The target was a YlxR family protein from Bacillota.

Target sequence: MKKPVVRTCIACRQEKEKKQMLRIVRDKDGNIKLDFTGKASGRGAYICDDPACIEKCVRHKLIGRALNAPVSDEVYEYIAKEYAKSKN

Starting minibinder sequence: GISQEEIDRIISATLDYLRSILDAESGKLSKYESIDDVKDDFSQRSLLWQDKNFPELLNGEPTEEQENKIKSILGDEMDKIVREYYKKYVEQ

In silico complex, binder last:
């Protein structure tokens, strides 16, 4: 059995299987979004598919540091809304 | 604020660390799905290392301008380094 591919969550800092995580991507145009395919081009970072990790990410503004880019409050609000929407 | 010397040291140390882990794992790079998959993994590991080794970045000591400068330089330079290794060990 092959070892699962793991990545570290930007919020809880624990290693989890990549397939069980959400990718946040900054594309070449500078747009930051949730990448549900895992294949969007650009810089990416991983976060647990867990409301607690999303909430911590938004509260502590973890995306800008993770993607080496300035990230506005509106983007964090957008990410939180997109996550909530994905659970409906 | 922090000094320009500390900014330069943080950037240099972080990029040196990225090169060190890419060197150590260069034989595994061909197993990644894409260059972006390599960037996602190795750049994130380098930034987590930076957090551990330079806690002043997390304490609010840098100005917003300094933080943006560090991010811009690291983003560009880390992308260049990963492309260098991907080209050498995956694309040839």
């Amino acid at each position: 059995m092959k070892k699962p591919v793991v990545r570290t969550c930007i919020a809880c800092r624990q290693e989890k299987e990549k397939k069980q995580m959400l990718r946040i991507v900054r594309d070449k145009d500078g747009n930051i979004k949730l990448d549900f395919t895992g294949k969007a081009s650009g810089r990416g970072a991983y976060i647990c598919d867990d409301p607690a990790c999303i909430e911590k990410c938004v509260r502590h503004k973890l995306i800008g540091r993770a993607l080496n880019a300035p990230v506005s409050d509106e983007v964090y609000e957008y990410i939180a809304k997109e996550y909530a929407k994905s659970k409906n | 604020g922090i000094s320009q010397e500390e900014i330069d040291r943080i950037i240099s140390a972080t990029l040196d660390y990225l090169r060190s882990i890419l060197d150590a794992e260069s034989g595994k790079l061909s197993k990644y799905e894409s260059i972006d998959d390599v960037k996602d993994d190795f750049s994130q590991r380098s930034l987590l290392w930076q957090d551990k080794n330079f806690p002043e970045l997390l304490n609010g000591e840098p100005t917003e301008e300094q933080e943006n400068k560090i991010k811009s330089i690291l983003g560009d330079e880390m992308d260049k380094i990963v492309r260098e290794y991907y080209k050498k060990y995956v694309e040839q």

Nothing here was measured experimentally; the structures and binding effects are all computational predictions.

## Round 1: p.Gln44Asn

With p.Gln44Asn applied, predicted binding was greatly reduced from that of the starting design, which remained the reference. Gln44, on the binder's second helix, had only grazed target Ile10, Ala45 and Ala66, yet with Asn the binder could not be placed reliably. Asn keeps the amide but is a methylene shorter, so reach may have mattered.

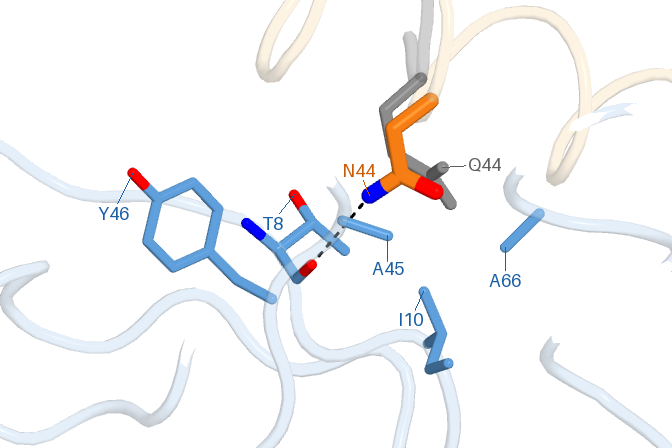
The p.Gln44Asn site, with the old side chain gray, the new one orange, and target Thr8, Ile10, Ala45, Tyr46 and Ala66 blue. Throughout, dashed lines are the polar contacts of just the one model drawn; the text follows the consensus of the predictions, so the two can differ.

## Round 2: p.Gln44Phe and p.Lys71Thr

Judged against the reference, the variant with p.Gln44Phe and p.Lys71Thr had a far looser predicted hold, with no dependable binding geometry. Lys71, on the binder's third helix, had rested against target Gly64, Asn68 and Ala69. Thr may have been too short to cover that patch, or Phe too bulky at binder position 44; the effects could not be separated.

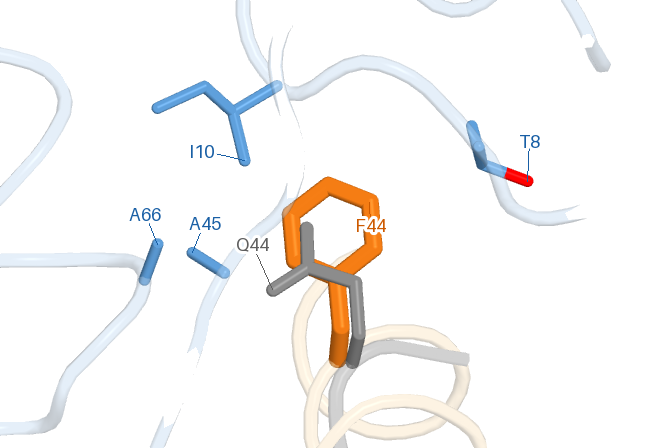
The p.Gln44Phe site with target Thr8, Ile10, Ala45 and Ala66.

## Round 3: p.Gln50Phe

Next came p.Gln50Phe, which badly hurt predicted binding. Gln50, on the binder's second helix, had made only glancing contact with target Arg65, and the variant gave no convincing complex. An amide can accept a hydrogen bond from arginine in a way a phenyl ring cannot, but so faint a contact did not explain so large a loss.

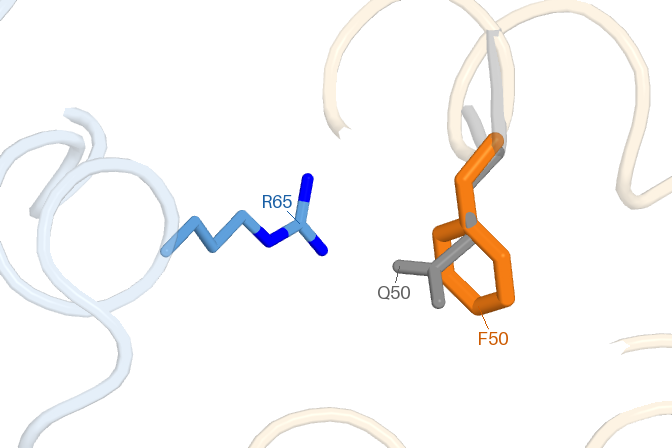
The p.Gln50Phe substitution beside target Arg65.

## Round 4: p.Asn68Phe

With p.Asn68Phe, the binder was predicted to grip the target much less well. Its Asn68, on the third helix, had just brushed target Pro70. Aromatic rings often stack well on proline, but this variant had no reliable placement, and the original contact offered little clue why.

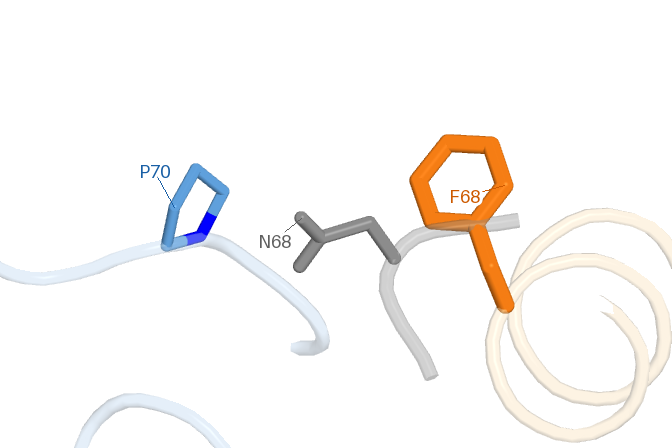
The binder's p.Asn68Phe substitution beside target Pro70.

## Round 5: p.Leu57Phe and p.Asn68Lys

In terms of predicted binding, p.Leu57Phe with p.Asn68Lys made the binder far inferior to the reference. Both binder residues had been peripheral, the loop residue Leu57 skimming target Arg65 and Asn68 skimming target Pro70. The variant's docking was uncertain. Extra bulk in the loop or extra positive charge near a basic target could have contributed, but neither was tested alone.

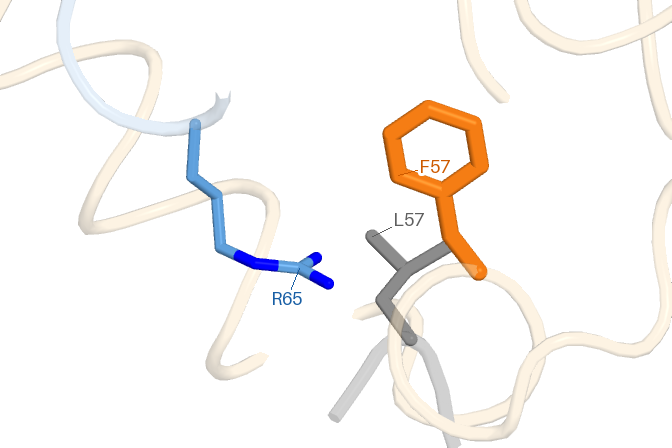
The p.Leu57Phe site with target Arg65.

## Round 6: p.Asp40Glu

Compared with the reference, the binder carrying p.Asp40Glu showed a large loss of computed affinity. Asp40, on its second helix, had formed a salt bridge with target Arg23, hydrogen-bonded to the backbone of target Gly44, and lain against that glycine and target Tyr46. With Glu, no trustworthy arrangement emerged. Since the charge was unchanged, the extra methylene probably carried the carboxylate out of register with its partners.

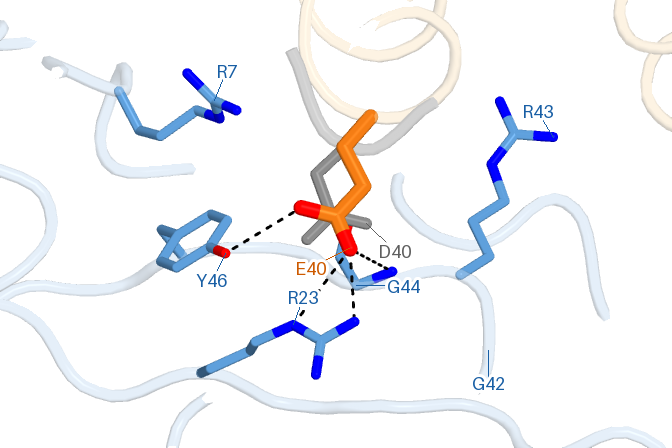
The p.Asp40Glu site among target Arg7, Arg23, Gly42, Arg43, Gly44 and Tyr46.

## Round 7: p.Gln50Met

With p.Gln50Met applied, modelled binding was sharply reduced, and the complex became ill defined. Met is close to Gln in size, so bulk alone was unlikely to account for both this result and that with Phe. Both removed the binder's amide near target Arg65, suggesting that polarity mattered more than the slight contact implied.

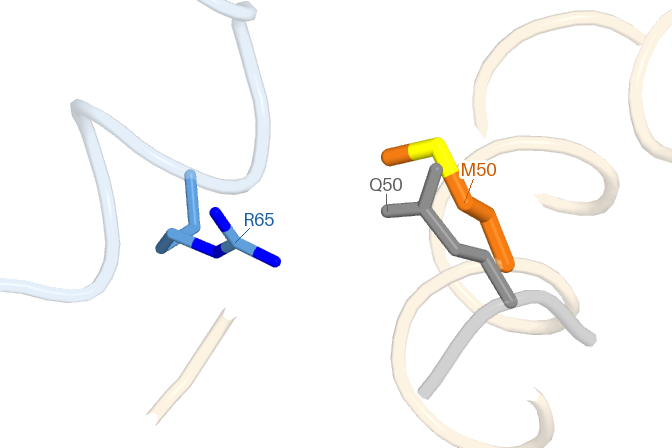
The p.Gln50Met substitution beside target Arg65.

## Round 8: p.Glu33Gly and p.Asp51Arg

Against the reference, the predicted hold of the variant with p.Glu33Gly and p.Asp51Arg was far looser. The binder's loop residue Glu33 had paired with target Lys18, and its second-helix Asp51 with target Arg13 and Arg65. Afterwards there was no credible binding mode. Removing one negative charge and reversing another probably spoiled the match to this basic surface, though each substitution's share was unknown.

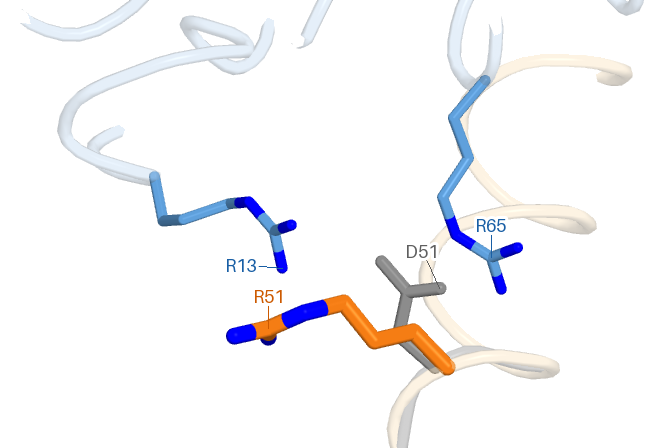
The p.Asp51Arg site with target Arg13 and Arg65, the variant superposed on the reference pose.

## Round 9: p.Lys39Gly

Then came p.Lys39Gly, which greatly helped predicted binding and was carried forward in a new reference. Lys39, on the binder's second helix, had made no persistent target contact, and Gly39 only grazed target Arg43. However, the neighbouring binder Asp40 gained a salt bridge to that arginine. Meanwhile binder Gly75 lost its backbone hydrogen bond to it, and binder Leu48 lost its packing against target Arg13.

Glycine usually costs a helix some stability. Here, removing a long, positive side chain may have more than compensated by letting target Arg43 approach the binder's carboxylate.

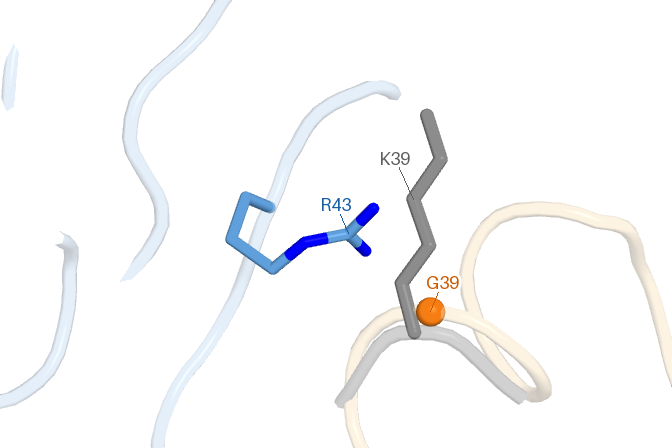
The p.Lys39Gly site with target Arg43.

## Round 10: p.Gln44Met and p.Asp79Glu

With p.Gln44Met and p.Asp79Glu, the binder was predicted to grip better, and both entered the reference. In the Gly39 background, binder Gln44 had leaned on target Thr8 and hydrogen-bonded to its backbone; Met44 instead settled against target Ile10 and Ala66. On the binder's third helix, Glu79 kept the salt bridge that Asp had made with target Arg43. Binder Leu48 also regained contact with target Arg13.

A flexible, nonpolar side chain plausibly suited the small hydrophobic patch, but the gain could be assigned only to the pair.

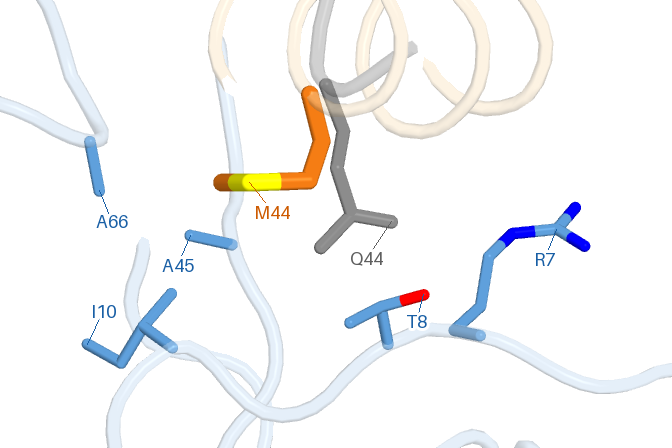
The p.Gln44Met site among target Arg7, Thr8, Ile10, Ala45 and Ala66.

## Round 11: p.Asn68Val

For predicted binding, p.Asn68Val left the binder on par with the reference, and it was not kept. Binder Asn68 had lightly touched target Pro70, whereas Val made no lasting contact, so that touch was apparently worth little. Val may have been easier to accommodate than Phe in round 4, although the background had also changed.

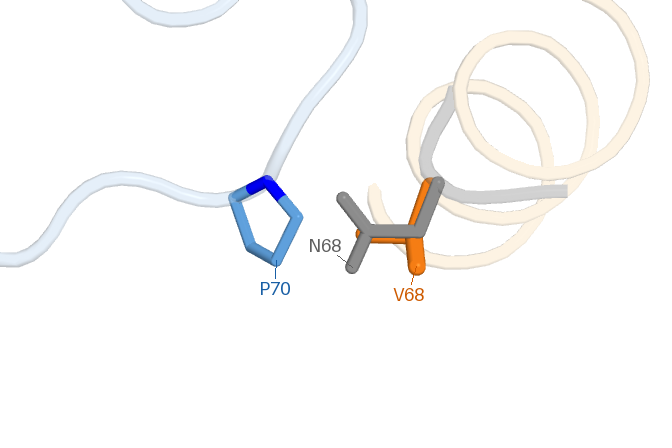
The binder's p.Asn68Val substitution with target Pro70.

## Round 12: p.Gly39Lys and p.Gln50Met

Relative to the reference, the binder carrying p.Gly39Lys and p.Gln50Met showed a steep loss of predicted affinity and could not be docked with confidence. Restoring Lys near target Arg43 undid round 9, while Met removed a hydrogen bond that binder Gln50 by then made to target Arg65. Each residue had been unfavorable in an earlier single comparison, so both probably contributed.

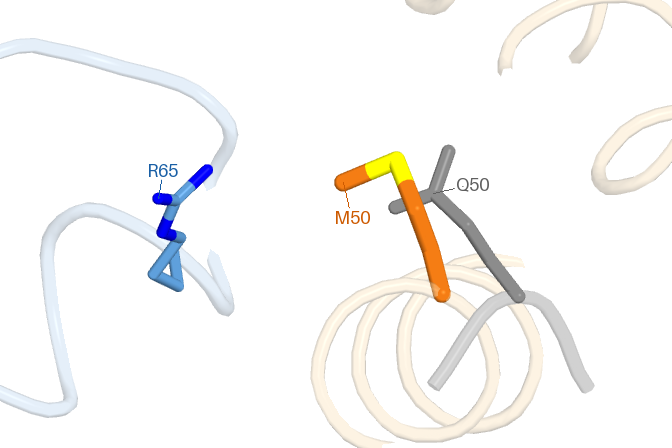
The p.Gln50Met site with target Arg65.

## Round 13: p.Glu79Tyr

With p.Glu79Tyr applied, computed binding was much reduced, and the binder's position became uncertain. Its Glu79 had formed a salt bridge with target Arg43, which a neutral phenol cannot replace. Asp and Glu had both supported that pairing, so negative charge seemed to matter more here than exact length.

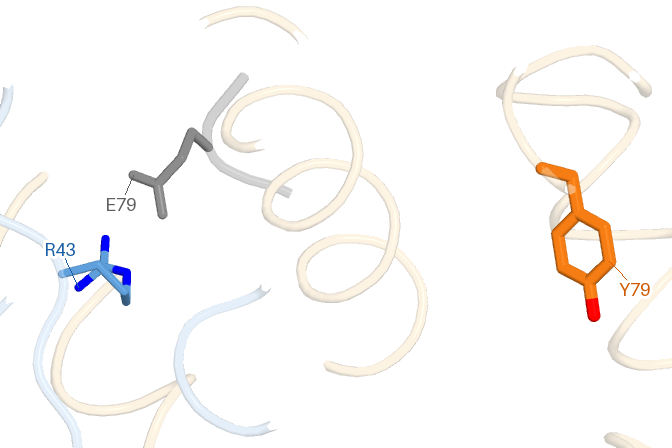
The p.Glu79Tyr site with target Arg43, the variant superposed on the reference pose.

## Round 14: p.Lys71Met

Judged against the reference, the p.Lys71Met variant had a firmer predicted hold, and it became the new reference. Binder Lys71 had lain against target Gly64 and Asn68; Met kept those contacts and extended to target Arg65, Ala69 and Pro70. Elsewhere, binder Leu47 gained packing against target Arg65 and binder Asn68 against target Pro70, while binder Met44 exchanged target Ala66 for Thr8.

Met offers much of lysine's reach without its charge, which probably let it nestle into a surface containing arginine. The shorter Thr of round 2 would have lacked that reach, though it was never tried alone.

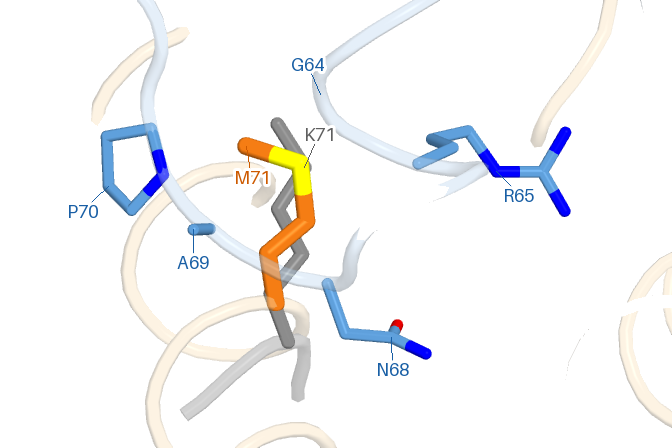
The p.Lys71Met site among target Gly64, Arg65, Asn68, Ala69 and Pro70.

## Round 15: p.Met44Asn

The next substitution, p.Met44Asn, hurt predicted binding and was not retained. Binder Met44 had packed against target Thr8 and Ile10, which Asn scarcely reached. Packing was also lost between binder Asp36 and target Ser41, binder Leu57 and target Arg65, and binder Met71 and target Gly64. As in round 1, Asn seemed too short, and this single change supported a real contribution from Met44.

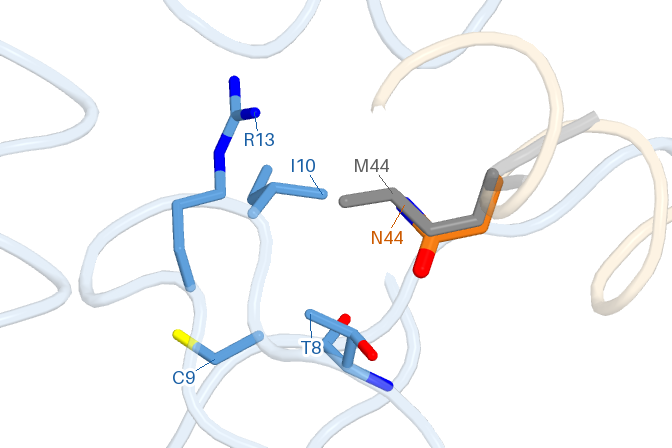
The p.Met44Asn site with target Thr8, Cys9, Ile10 and Arg13.

## Round 16: p.Ser72Gly

With p.Ser72Gly, the binder's modelled grip was about the same, and the reference kept Ser. This third-helix residue had brushed target Asn68 and Pro70, and Gly retained only a faint contact with the former. The hydroxyl apparently added little at this edge of the interface.

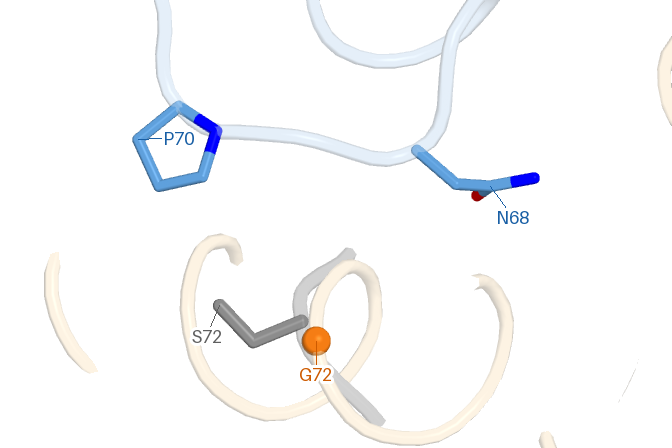
The p.Ser72Gly site with target Asn68 and Pro70.

## Round 17: p.Asp40His and p.Met44Ile

In predicted binding, p.Asp40His with p.Met44Ile made the binder far inferior to the reference, leaving no well-defined complex. Binder Asp40 had bridged target Arg23 and Arg43 and hydrogen-bonded to the target's Gly44 backbone, a role poorly suited to a larger, mostly neutral His. Branched Ile might also have fitted target Thr8 and Ile10 less well than Met. Round 6 made the loss of Asp a strong suspect, but neither substitution was isolated.

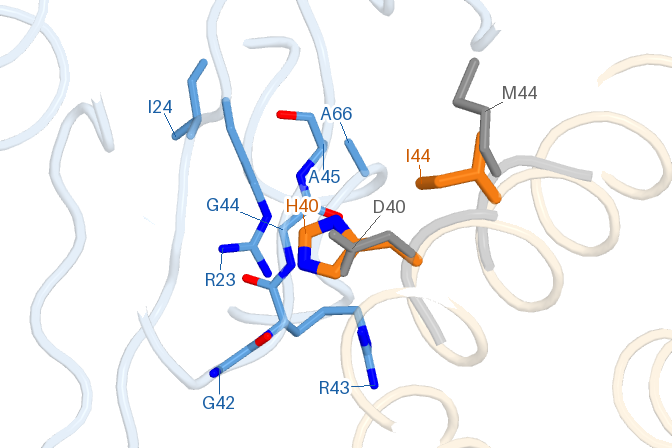
The p.Asp40His and p.Met44Ile sites with target Arg23, Ile24, Gly42, Arg43, Gly44, Ala45 and Ala66, the variant superposed on the reference pose.

## Round 18: p.Asp41Trp

Compared with the reference, the binder carrying p.Asp41Trp showed a large loss of predicted affinity. Asp41, on its second helix, had packed and formed a salt bridge with target Arg7, whereas Trp found no steady partner. The salt bridges from binder Asp37 to target Lys18 and binder Asp40 to target Arg43 also disappeared, as did the backbone hydrogen bond from binder Asp36 to target Arg43.

Binder Leu47 gained contacts with target Ile10 and Arg13, and binder Phe54 with target Arg65, but this packing apparently could not offset the disrupted polar network.

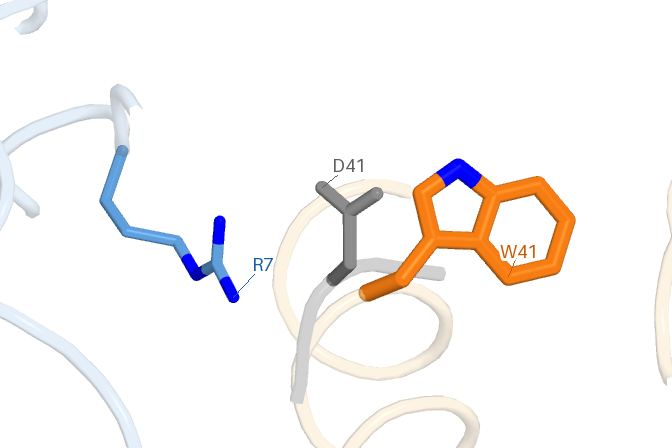
The p.Asp41Trp site with target Arg7.

## The final design and what the target wants

The best design overall was that of round 14, carrying p.Lys39Gly, p.Gln44Met, p.Lys71Met and p.Asp79Glu. Its predicted binding was far better than the starting design's, and its interface was modelled with confidence.

Final sequence: GISQEEIDRIISATLDYLRSILDAESGKLSKYESIDDVGDDFSMRSLLWQDKNFPELLNGEPTEEQENKIMSILGDEMEKIVREYYKKYVEQ

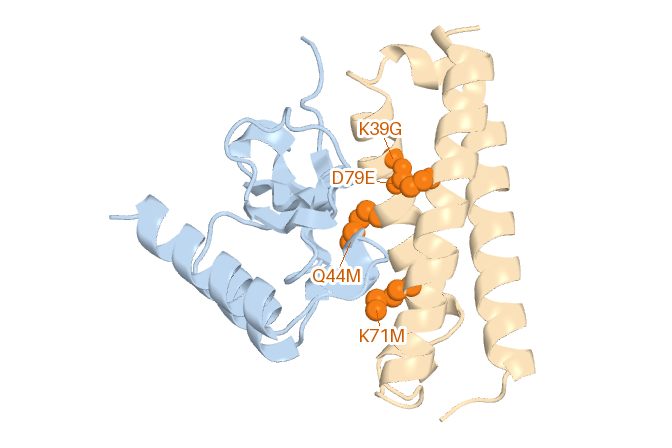
The whole final complex, with the target pale blue, the binder pale orange, and side chains that differ from the start as orange spheres.

The predictions favored an acidic binder face against this basic target. Binder Asp40 paired with target Arg23 and Arg43, and even Glu was a poor substitute. Binder Asp41 engaged target Arg7, and an acid at binder position 79 engaged target Arg43. Binder Glu33, Asp36, Asp37 and Asp51 extended the polar network, though none was varied alone. Near target Arg65, binder position 50 favored polar Gln over Met or Phe.

Alongside those charges, the predictions favored long, flexible, nonpolar side chains: binder Met44 against target Thr8 and Ile10, and binder Met71 across the target's Gly64 to Pro70 stretch, with further packing from binder Leu47 and Leu48. At binder position 39, Gly was strongly preferred to Lys, while peripheral positions 68 and 72 tolerated Val and Gly respectively, without benefit.

On the binder, the predictions argued against lysine at 39 or 71, shortening position 44 to Asn, giving up the interface carboxylates, and introducing aromatic rings at 41, 50, 68 or 79.